Q: The target is a bacterial Nudix hydrolase domain-containing protein: MSESLYTHAGGIVIRFEDKRPQYLLVRSSTDMSCWIFPKGHIKPGESPEMAALREVREETGIIAEILSILCESNFAKETERVRVLYFVMRYRESGDALEDREVKWCGYEEAIATLSFDDAREILRKANAFFRSSL

The starting binder is a nanobody: EVQLVESGGGTVQPGGSLRLSCEVSGTGFVPFYMGWDRQAPGKQRELVATIVNGTITTYADSVKGRFAISRDKDKNTVYLEMNNLKPEDTAVYYCDVLALNLVDGEYDESWGQGTQVTVSS

Structure prediction before any mutation:
């Protein structure tokens, strides 16, 4: 049911360096001047969860664990509607990426400054608040 | 720092049950992710079960319907109820905790020392 609502899935991957959160950003494949969160198309028969994990692995080489659904992001692209379901994720280990895209781990303030779009910055604010809102 | 005290391991016959416990302590720390990994001899460490924000649970496919993770709200203790145990469940089980320190805003990732679970006929 919910799988038919989303065309894409992505991840906000968090790791901890020196006890501080770092967020995984990647260069956009369509505009390499831009930094975004990893995301991609959901394949037929694939859940949004599996798609998000696969796309993170393929684009960045990172193997992550989903912590929760975070939010959706919707926009129009020419003749198509793009609906992305984002998950907050925990870093587990590094593997081999399938794509040759520049990746970057950023602390919160650096990530806010590095992300290219206001909607991505809002998604980051939600991810950063995720753990604190549950306390 | 967060400190973890694991207990509840042991040896059981196939079909038996065990309950693992992990007590989490540390002044100023609030756990928000608690869970269990395991590692069998010669195998990679694998995620078994997690509980996030005290309510969101996940399980590895190999343990669904047999294992249950839970958290005591009044204590920072996570439990893994393991039922219908099989020889392939034999492993060292590690408690896995993420906590936020309310005093300095720092995060702590902690792993237990491990507790042995052995399922043998």
């Amino acid at each position: 049911m919910s799988e038919s609502l989303y065309t894409h899935a992505g991840g906000i991957v968090i790791r901890f360096e020196d006890k501080r959160p770092q967020y995984l950003l990647v260069r956009s494949s369509t505009d390499m001047s831009c930094w975004i969160f990893p995301k991609g198309h959901i394949k037929p028969g694939e859940s949004p969860e599996m798609a998000a994990l696969r796309e993170v692995r393929e684009e960045t080489g990172i193997i992550a664990e989903i912590l929760s659904i975070l939010c959706e992001s919707n926009f129009a692209k020419e003749t198509e509607r793009v609906r992305v379901l984002y998950f907050v994720m925990r870093y587990r280990e590094s593997g081999d990426a399938l794509e040759d895209r520049e990746v970057k781990w950023c602390g919160y303030e650096e990530a806010i400054a590095t992300l290219s779009f206001d909607d991505a910055r809002e998604i980051l604010r939600k991810a950063n608040a995720f753990f604190r809102s549950s306390l | 720092e967060v400190q973890l005290v694991e207990s509840g391991g042991g040896t059981v016959q196939p079909g038996g049950s065990l309950r693992l416990s992990c007590e989490v302590s540390g002044t100023g720390f609030v756990p928000f992710y608690m869970g269990w990994d395991r590692q069998a001899p010669g195998k990679q460490r694998e995620l078994v079960a997690t509980i996030v924000n005290g309510t969101i649970t996940t399980y590895a496919d190999s343990v669904k319907g047999r294992f249950a993770i839970s958290r005591d709200k009044d204590k920072n203790t996570v439990y893994l109820e393991m039922n219908n145990l099989k020889p392939e469940d034999t492993a060292v089980y590690y408690c896995d905790v993420l906590a936020l320190n309310l005093v300095d805003g720092e995060y702590d990732e902690s792993w237990g020392q491990g507790t042995q679970v052995t399922v043998s006929s």

Where do they meet?

A: On target strands carrying Phe16, Glu65, Leu67, Arg90 and Arg92, and on the C-terminal helix and tail, from Phe130 to Leu135. Numbering is sequential along each chain, without an antibody scheme. All structures and outcomes here are computed, and none is confirmed by experiment. Each nanobody mutant is compared with the baseline, the best design so far.

Q: What is the verdict on lysine in place of Tyr33 plus isoleucine in place of Val52: help, hindrance or neither?

A: A large predicted hindrance. In CDR1, Tyr33 hydrogen-bonds to target Glu65 and Arg90 and lies against Leu67, while Val52 in CDR2 touches target Phe130. The mutant has no reliable placement, so its contacts are unknown and neither mutation can be blamed alone.

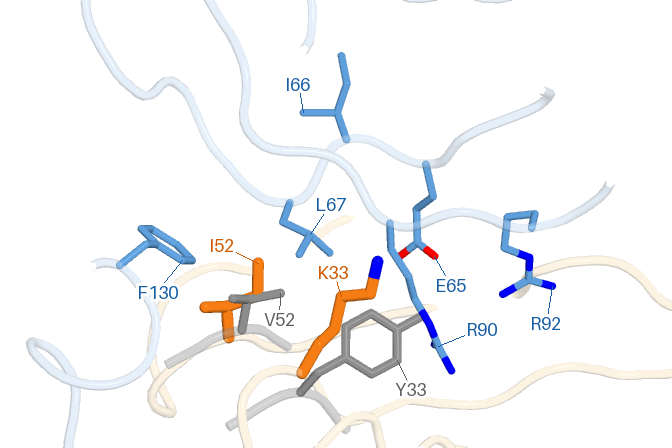
Lysine in place of Tyr33 and isoleucine in place of Val52, overlaid on the baseline pose, with old side chains gray, new ones orange, and target residues including Glu65, Arg90 and Phe130 blue. In every panel, a dashed line is a polar contact in that particular model; only those that persist from model to model count as bonds in the text.

Q: Is binding impaired by leucine in place of Phe32?

A: No, predicted binding is preserved, and the baseline stays. Leucine keeps this CDR1 position's contact with target Phe131, which apparently needs no ring. The binder's Leu98 meanwhile trades target Arg90 for Phe131.

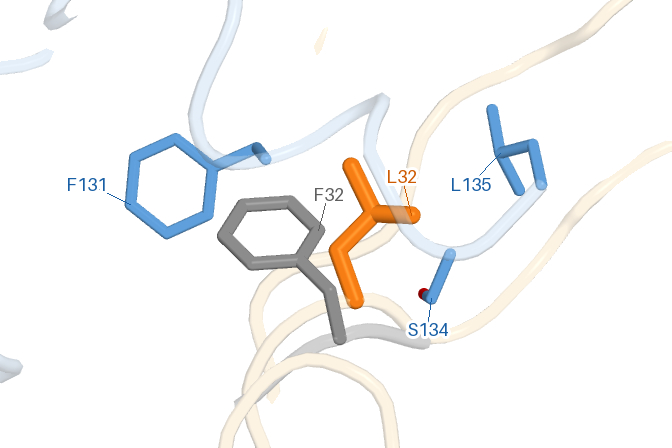
Leucine in place of Phe32, with target Phe131, Ser134 and Leu135.

Q: In what direction, if any, does leucine in place of Glu106 move binding?

A: Upward, by prediction. This CDR3 glutamate rests against target Lys19 without forming a salt bridge, whereas leucine reaches both Lys19 and Arg20. Those residues have long hydrocarbon stems beneath their charges, which may suit a nonpolar neighbor. This mutant becomes the baseline.

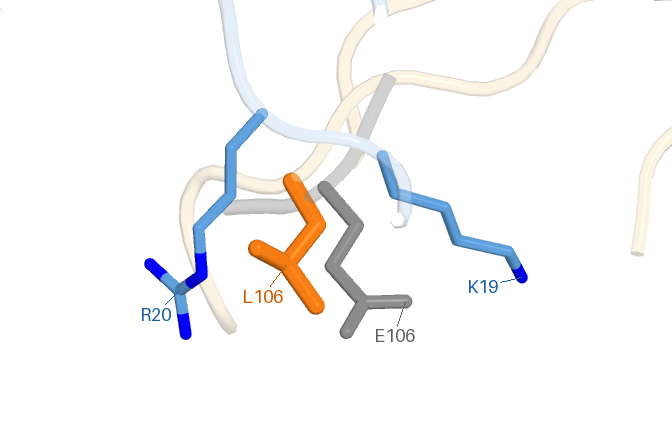
Leucine in place of Glu106, with target Lys19 and Arg20.

Q: Is a mutant with tryptophan in place of Tyr107 likely to gain or lose affinity?

A: It is predicted to gain. Both CDR3 residues lie against target Phe16 and Phe131 and form a backbone-to-backbone hydrogen bond with Lys19. Tryptophan gives up target Pro21, but the binder's Phe32 now also reaches target Phe130 and Ser134. The larger ring may seat the nanobody better against the helix. Trp107 is carried forward.

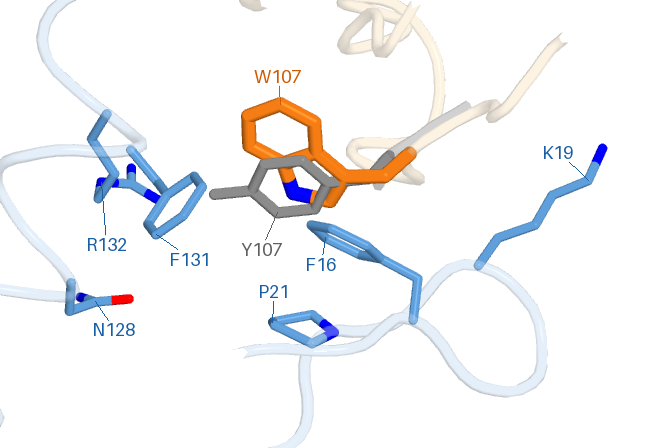
Tryptophan in place of Tyr107, with target Phe16, Lys19, Pro21 and Phe131.

Q: Quick check on phenylalanine in place of Tyr33: gain, loss or wash?

A: A large predicted loss. The ring still meets target Leu67 and Arg90, but without the hydroxyl it neither hydrogen-bonds to Glu65 nor touches it. The binder's Ile56 also leaves target Phe130. The hydroxyl probably helps anchor this region.

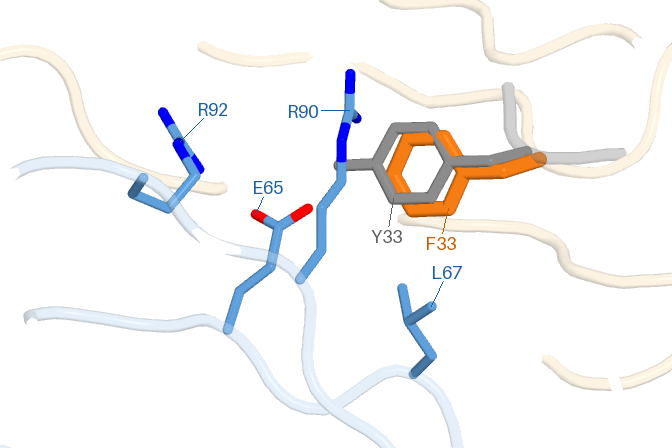
Phenylalanine in place of Tyr33, with target Glu65, Leu67, Arg90 and Arg92.

Q: Compared with the baseline, does glutamine in place of Trp107 improve binding?

A: No, predicted binding declines sharply, and no dependable pose emerges. A smaller, polar side chain presumably cannot replace the broad ring against target Phe16 and Phe131.

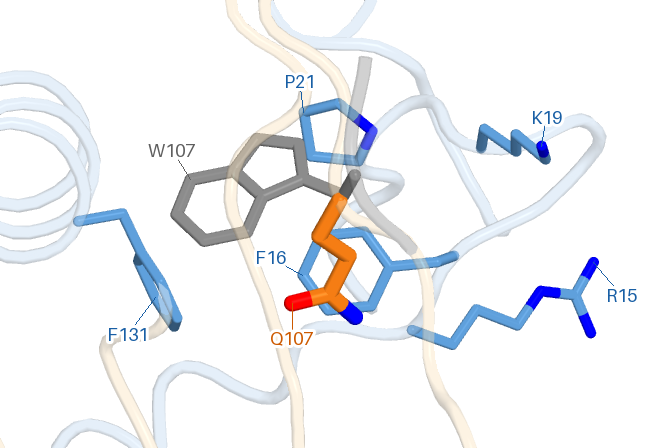
Glutamine in place of Trp107, overlaid on the baseline pose, with target Phe16, Lys19 and Phe131.

Q: Do methionine in place of Leu106 and proline in place of Glu109 together help, hinder or do neither?

A: They are expected to hinder greatly. Leu106 touches target Lys19 and Arg20, while Glu109, also in CDR3, touches target Phe16 and forms a salt bridge with Arg90. The mutant's position on the target is uncertain. Proline removes a charge and constrains the backbone, but its effect cannot be separated from methionine's.

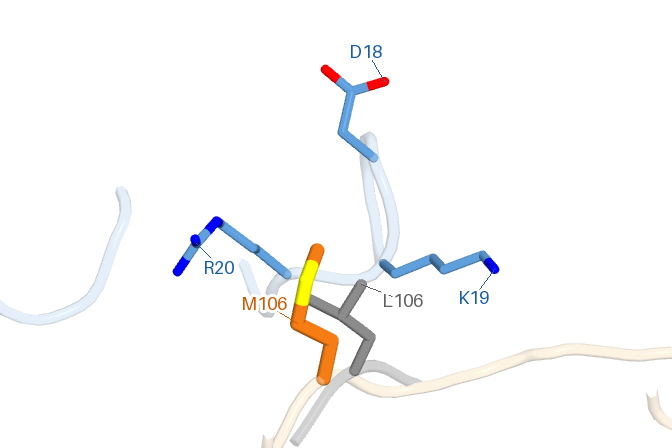
Methionine in place of Leu106, with target Asp18, Lys19 and Arg20.

Q: Does leucine in place of Asn53 impair binding?

A: Yes, modelled binding is impaired. This CDR2 asparagine hydrogen-bonds to target Ser133 and touches Ser134. Leucine keeps Ser134 and adds Phe130 but cannot form the bond, which may matter more than the extra packing. Elsewhere, binder Phe32 leaves target Ser134, and binder Asp96 loses its salt bridge to target Arg92.

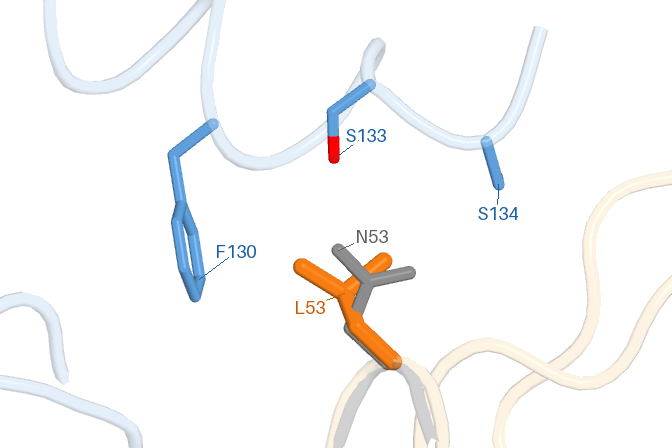
Leucine in place of Asn53, with target Phe130, Ser133 and Ser134.

Q: Which way, if any, does binding move with glutamine in place of Phe32 and tryptophan in place of Glu109?

A: Steeply downward, in the prediction. Gln32 keeps target Phe131 and hydrogen-bonds to the backbone of Ser133, but drops Phe130 and Ser134. Trp109 lies against target Phe16 and Arg90 without glutamate's salt bridge. Binder Tyr33 also switches its hydrogen bond from target Glu65 to Arg90, and binder Asp96 loses target Arg92. Disrupted polar pairing is a plausible cause, though either mutation could be responsible.

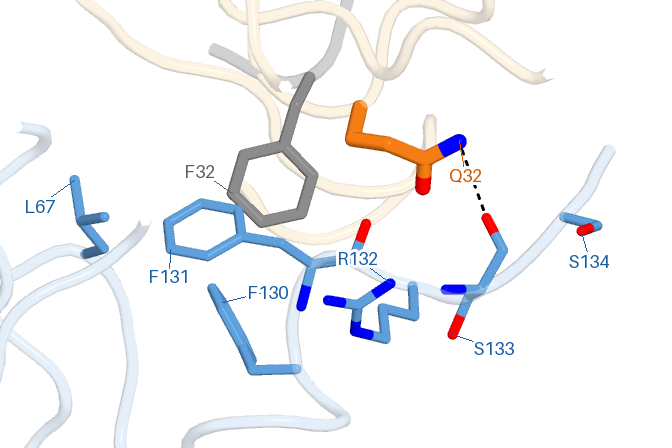
Glutamine in place of Phe32, with target Phe130, Phe131, Ser133 and Ser134.

Q: Assess tryptophan in place of Asp96: is affinity likely to rise or fall?

A: It is predicted to fall a long way. Asp96, at the base of CDR3, forms salt bridges with target Arg90 and Arg92, despite sitting near the target's negative Glu65. The mutant cannot be placed with confidence, perhaps because of the lost charge, the added bulk or both.

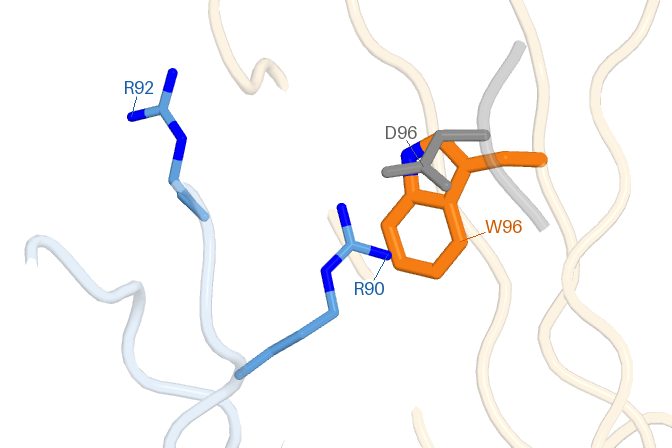
Tryptophan in place of Asp96, with target Arg90 and Arg92.

Q: Methionine in place of Trp107: gain, loss or wash?

A: A heavy computed loss. Methionine keeps the contacts with target Phe16 and Phe131 and the backbone bond to Lys19, and only binder Ile56's contact with target Phe130 disappears. That hardly explains so large a drop, though a flexible chain may fill the space less well than a flat ring.

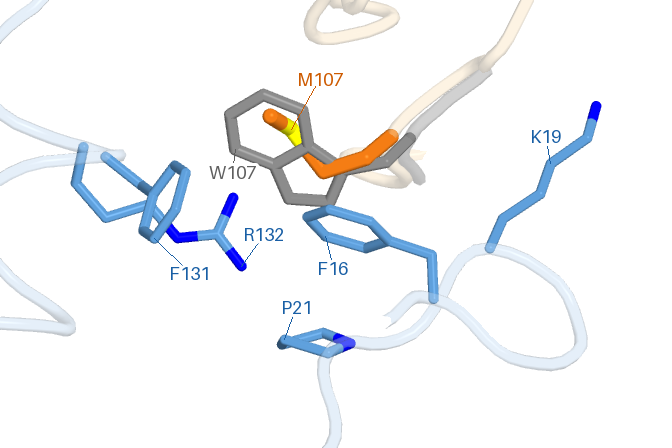
Methionine in place of Trp107, with target Phe16, Lys19 and Phe131.

Q: Against the baseline, is binding improved by tyrosine in place of Asp96?

A: No, it is predicted to be far weaker. Tyrosine touches and hydrogen-bonds to target Arg90, but both of aspartate's salt bridges go. Binder Glu109 also loses target Phe16 and its own bridge to Arg90. Both replacements of Asp96 suggest that this spot suits a small acid.

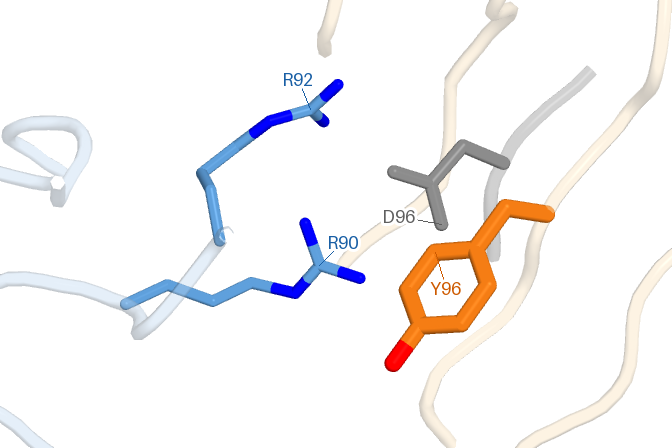
Tyrosine in place of Asp96, with target Arg90 and Arg92.

Q: What is the verdict on lysine in place of Asn53 with arginine in place of Thr58?

A: A predicted help. Lys53 keeps the hydrogen bond to target Ser133, trades contact with Ser134 for Phe130, and bonds to the Phe130 backbone. Lysine offers both a hydrocarbon stem and the polar tip that leucine lacks. Also in CDR2, Arg58 settles against target Ile66, which threonine only grazes. Neither mutation can be credited alone, and both enter the baseline.

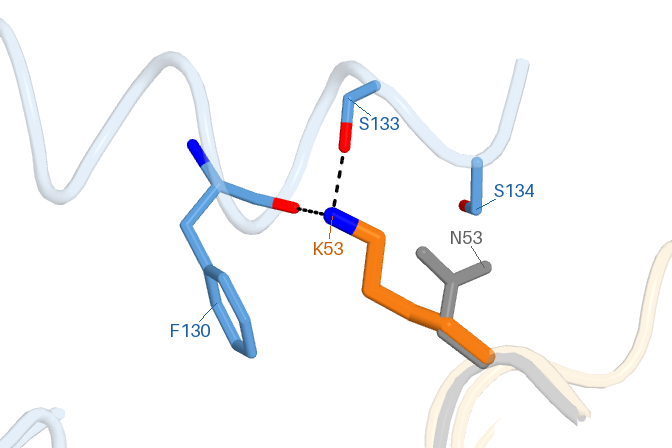
Lysine in place of Asn53, with target Phe130, Ser133 and Ser134.

Q: Is binding impaired by tyrosine in place of Phe32?

A: Yes, it is predicted to weaken. Tyrosine keeps target Phe130 and Phe131, swaps Ser134 for Leu135, and adds a hydrogen bond to the Phe130 backbone. Binder Val52 also gains target Leu67. These contacts do not account for the decline.

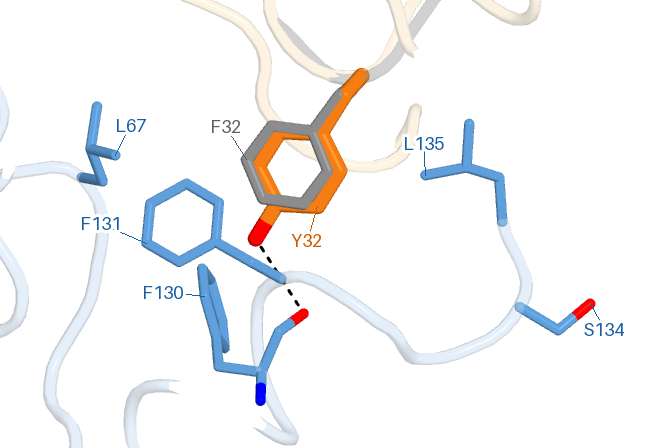
Tyrosine in place of Phe32, with target Phe130, Phe131, Ser134 and Leu135.

Q: In what direction, if any, does valine in place of Leu100 move binding?

A: Predicted binding stays about level, so the baseline stands. This CDR3 leucine touches target Leu135, while the shorter valine makes no lasting contact. That contact with the target's last residue seems to contribute little.

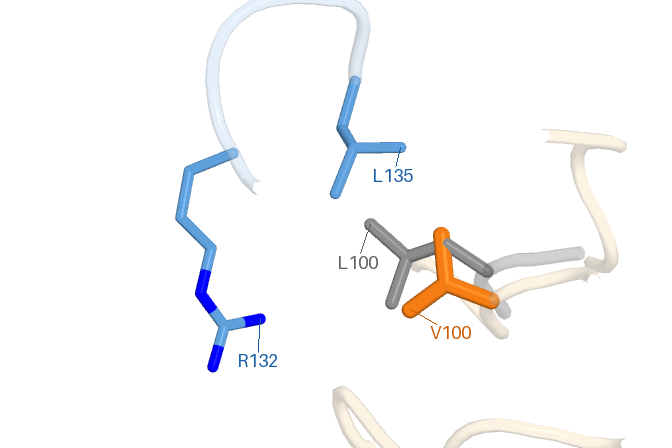
Valine in place of Leu100, with target Arg132 and Leu135.

Q: On the present baseline, is phenylalanine in place of Tyr33 likely to gain or lose affinity?

A: It is expected to lose, though less severely than before. This time the ring stays against target Glu65 as well as Leu67 and Arg90, and binder Val52 gains target Leu67. The hydrogen bond to Glu65 is missing in both cases, which again points to the hydroxyl.

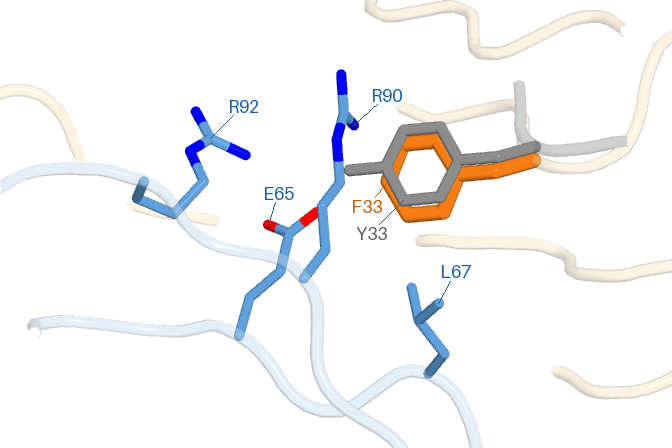
Phenylalanine in place of Tyr33, with target Glu65, Leu67, Arg90 and Arg92.

Q: Which design is best overall?

A: The one carrying Lys53, Arg58, Leu106 and Trp107. Its interface is confidently modelled, and it is predicted to bind far better than the starting nanobody.

Its sequence is: EVQLVESGGGTVQPGGSLRLSCEVSGTGFVPFYMGWDRQAPGKQRELVATIVKGTITRYADSVKGRFAISRDKDKNTVYLEMNNLKPEDTAVYYCDVLALNLVDGLWDESWGQGTQVTVSS

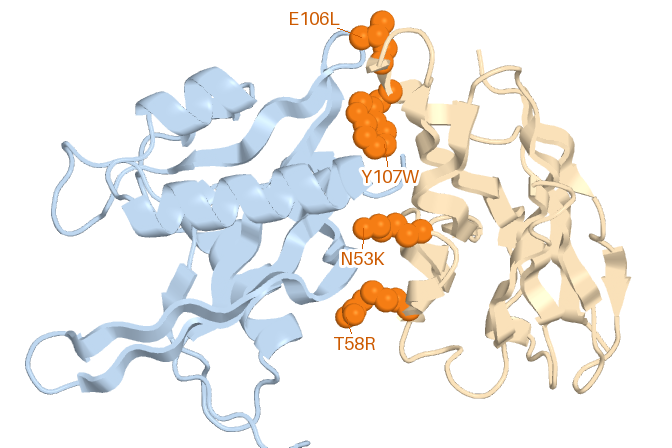
The whole final complex, with the target pale blue, the binder pale orange, and side chains that differ from the start as orange spheres.

Q: What does this target want from a binder?

A: The predictions favor a large aromatic ring at binder position 107 against target Phe16 and Phe131, with tryptophan the best of those tried. Along the target's charged strands, they favor binder Tyr33 bonding to Glu65 and a small acid at binder position 96 pairing with Arg90 and Arg92. Binder Asp37 and Glu109 also pair with those arginines, though neither is tested alone.

Around that core, they favor leucine over glutamate at binder position 106, and Lys53 with Arg58 as a pair. Position 32 accepts phenylalanine or, on the starting design, leucine, but fares worse with tyrosine. Position 100 tolerates valine.

They disfavor removing the ring at 107, the hydroxyl at 33 or the hydrogen-bonding group at 53, and putting a bulky neutral residue at 96.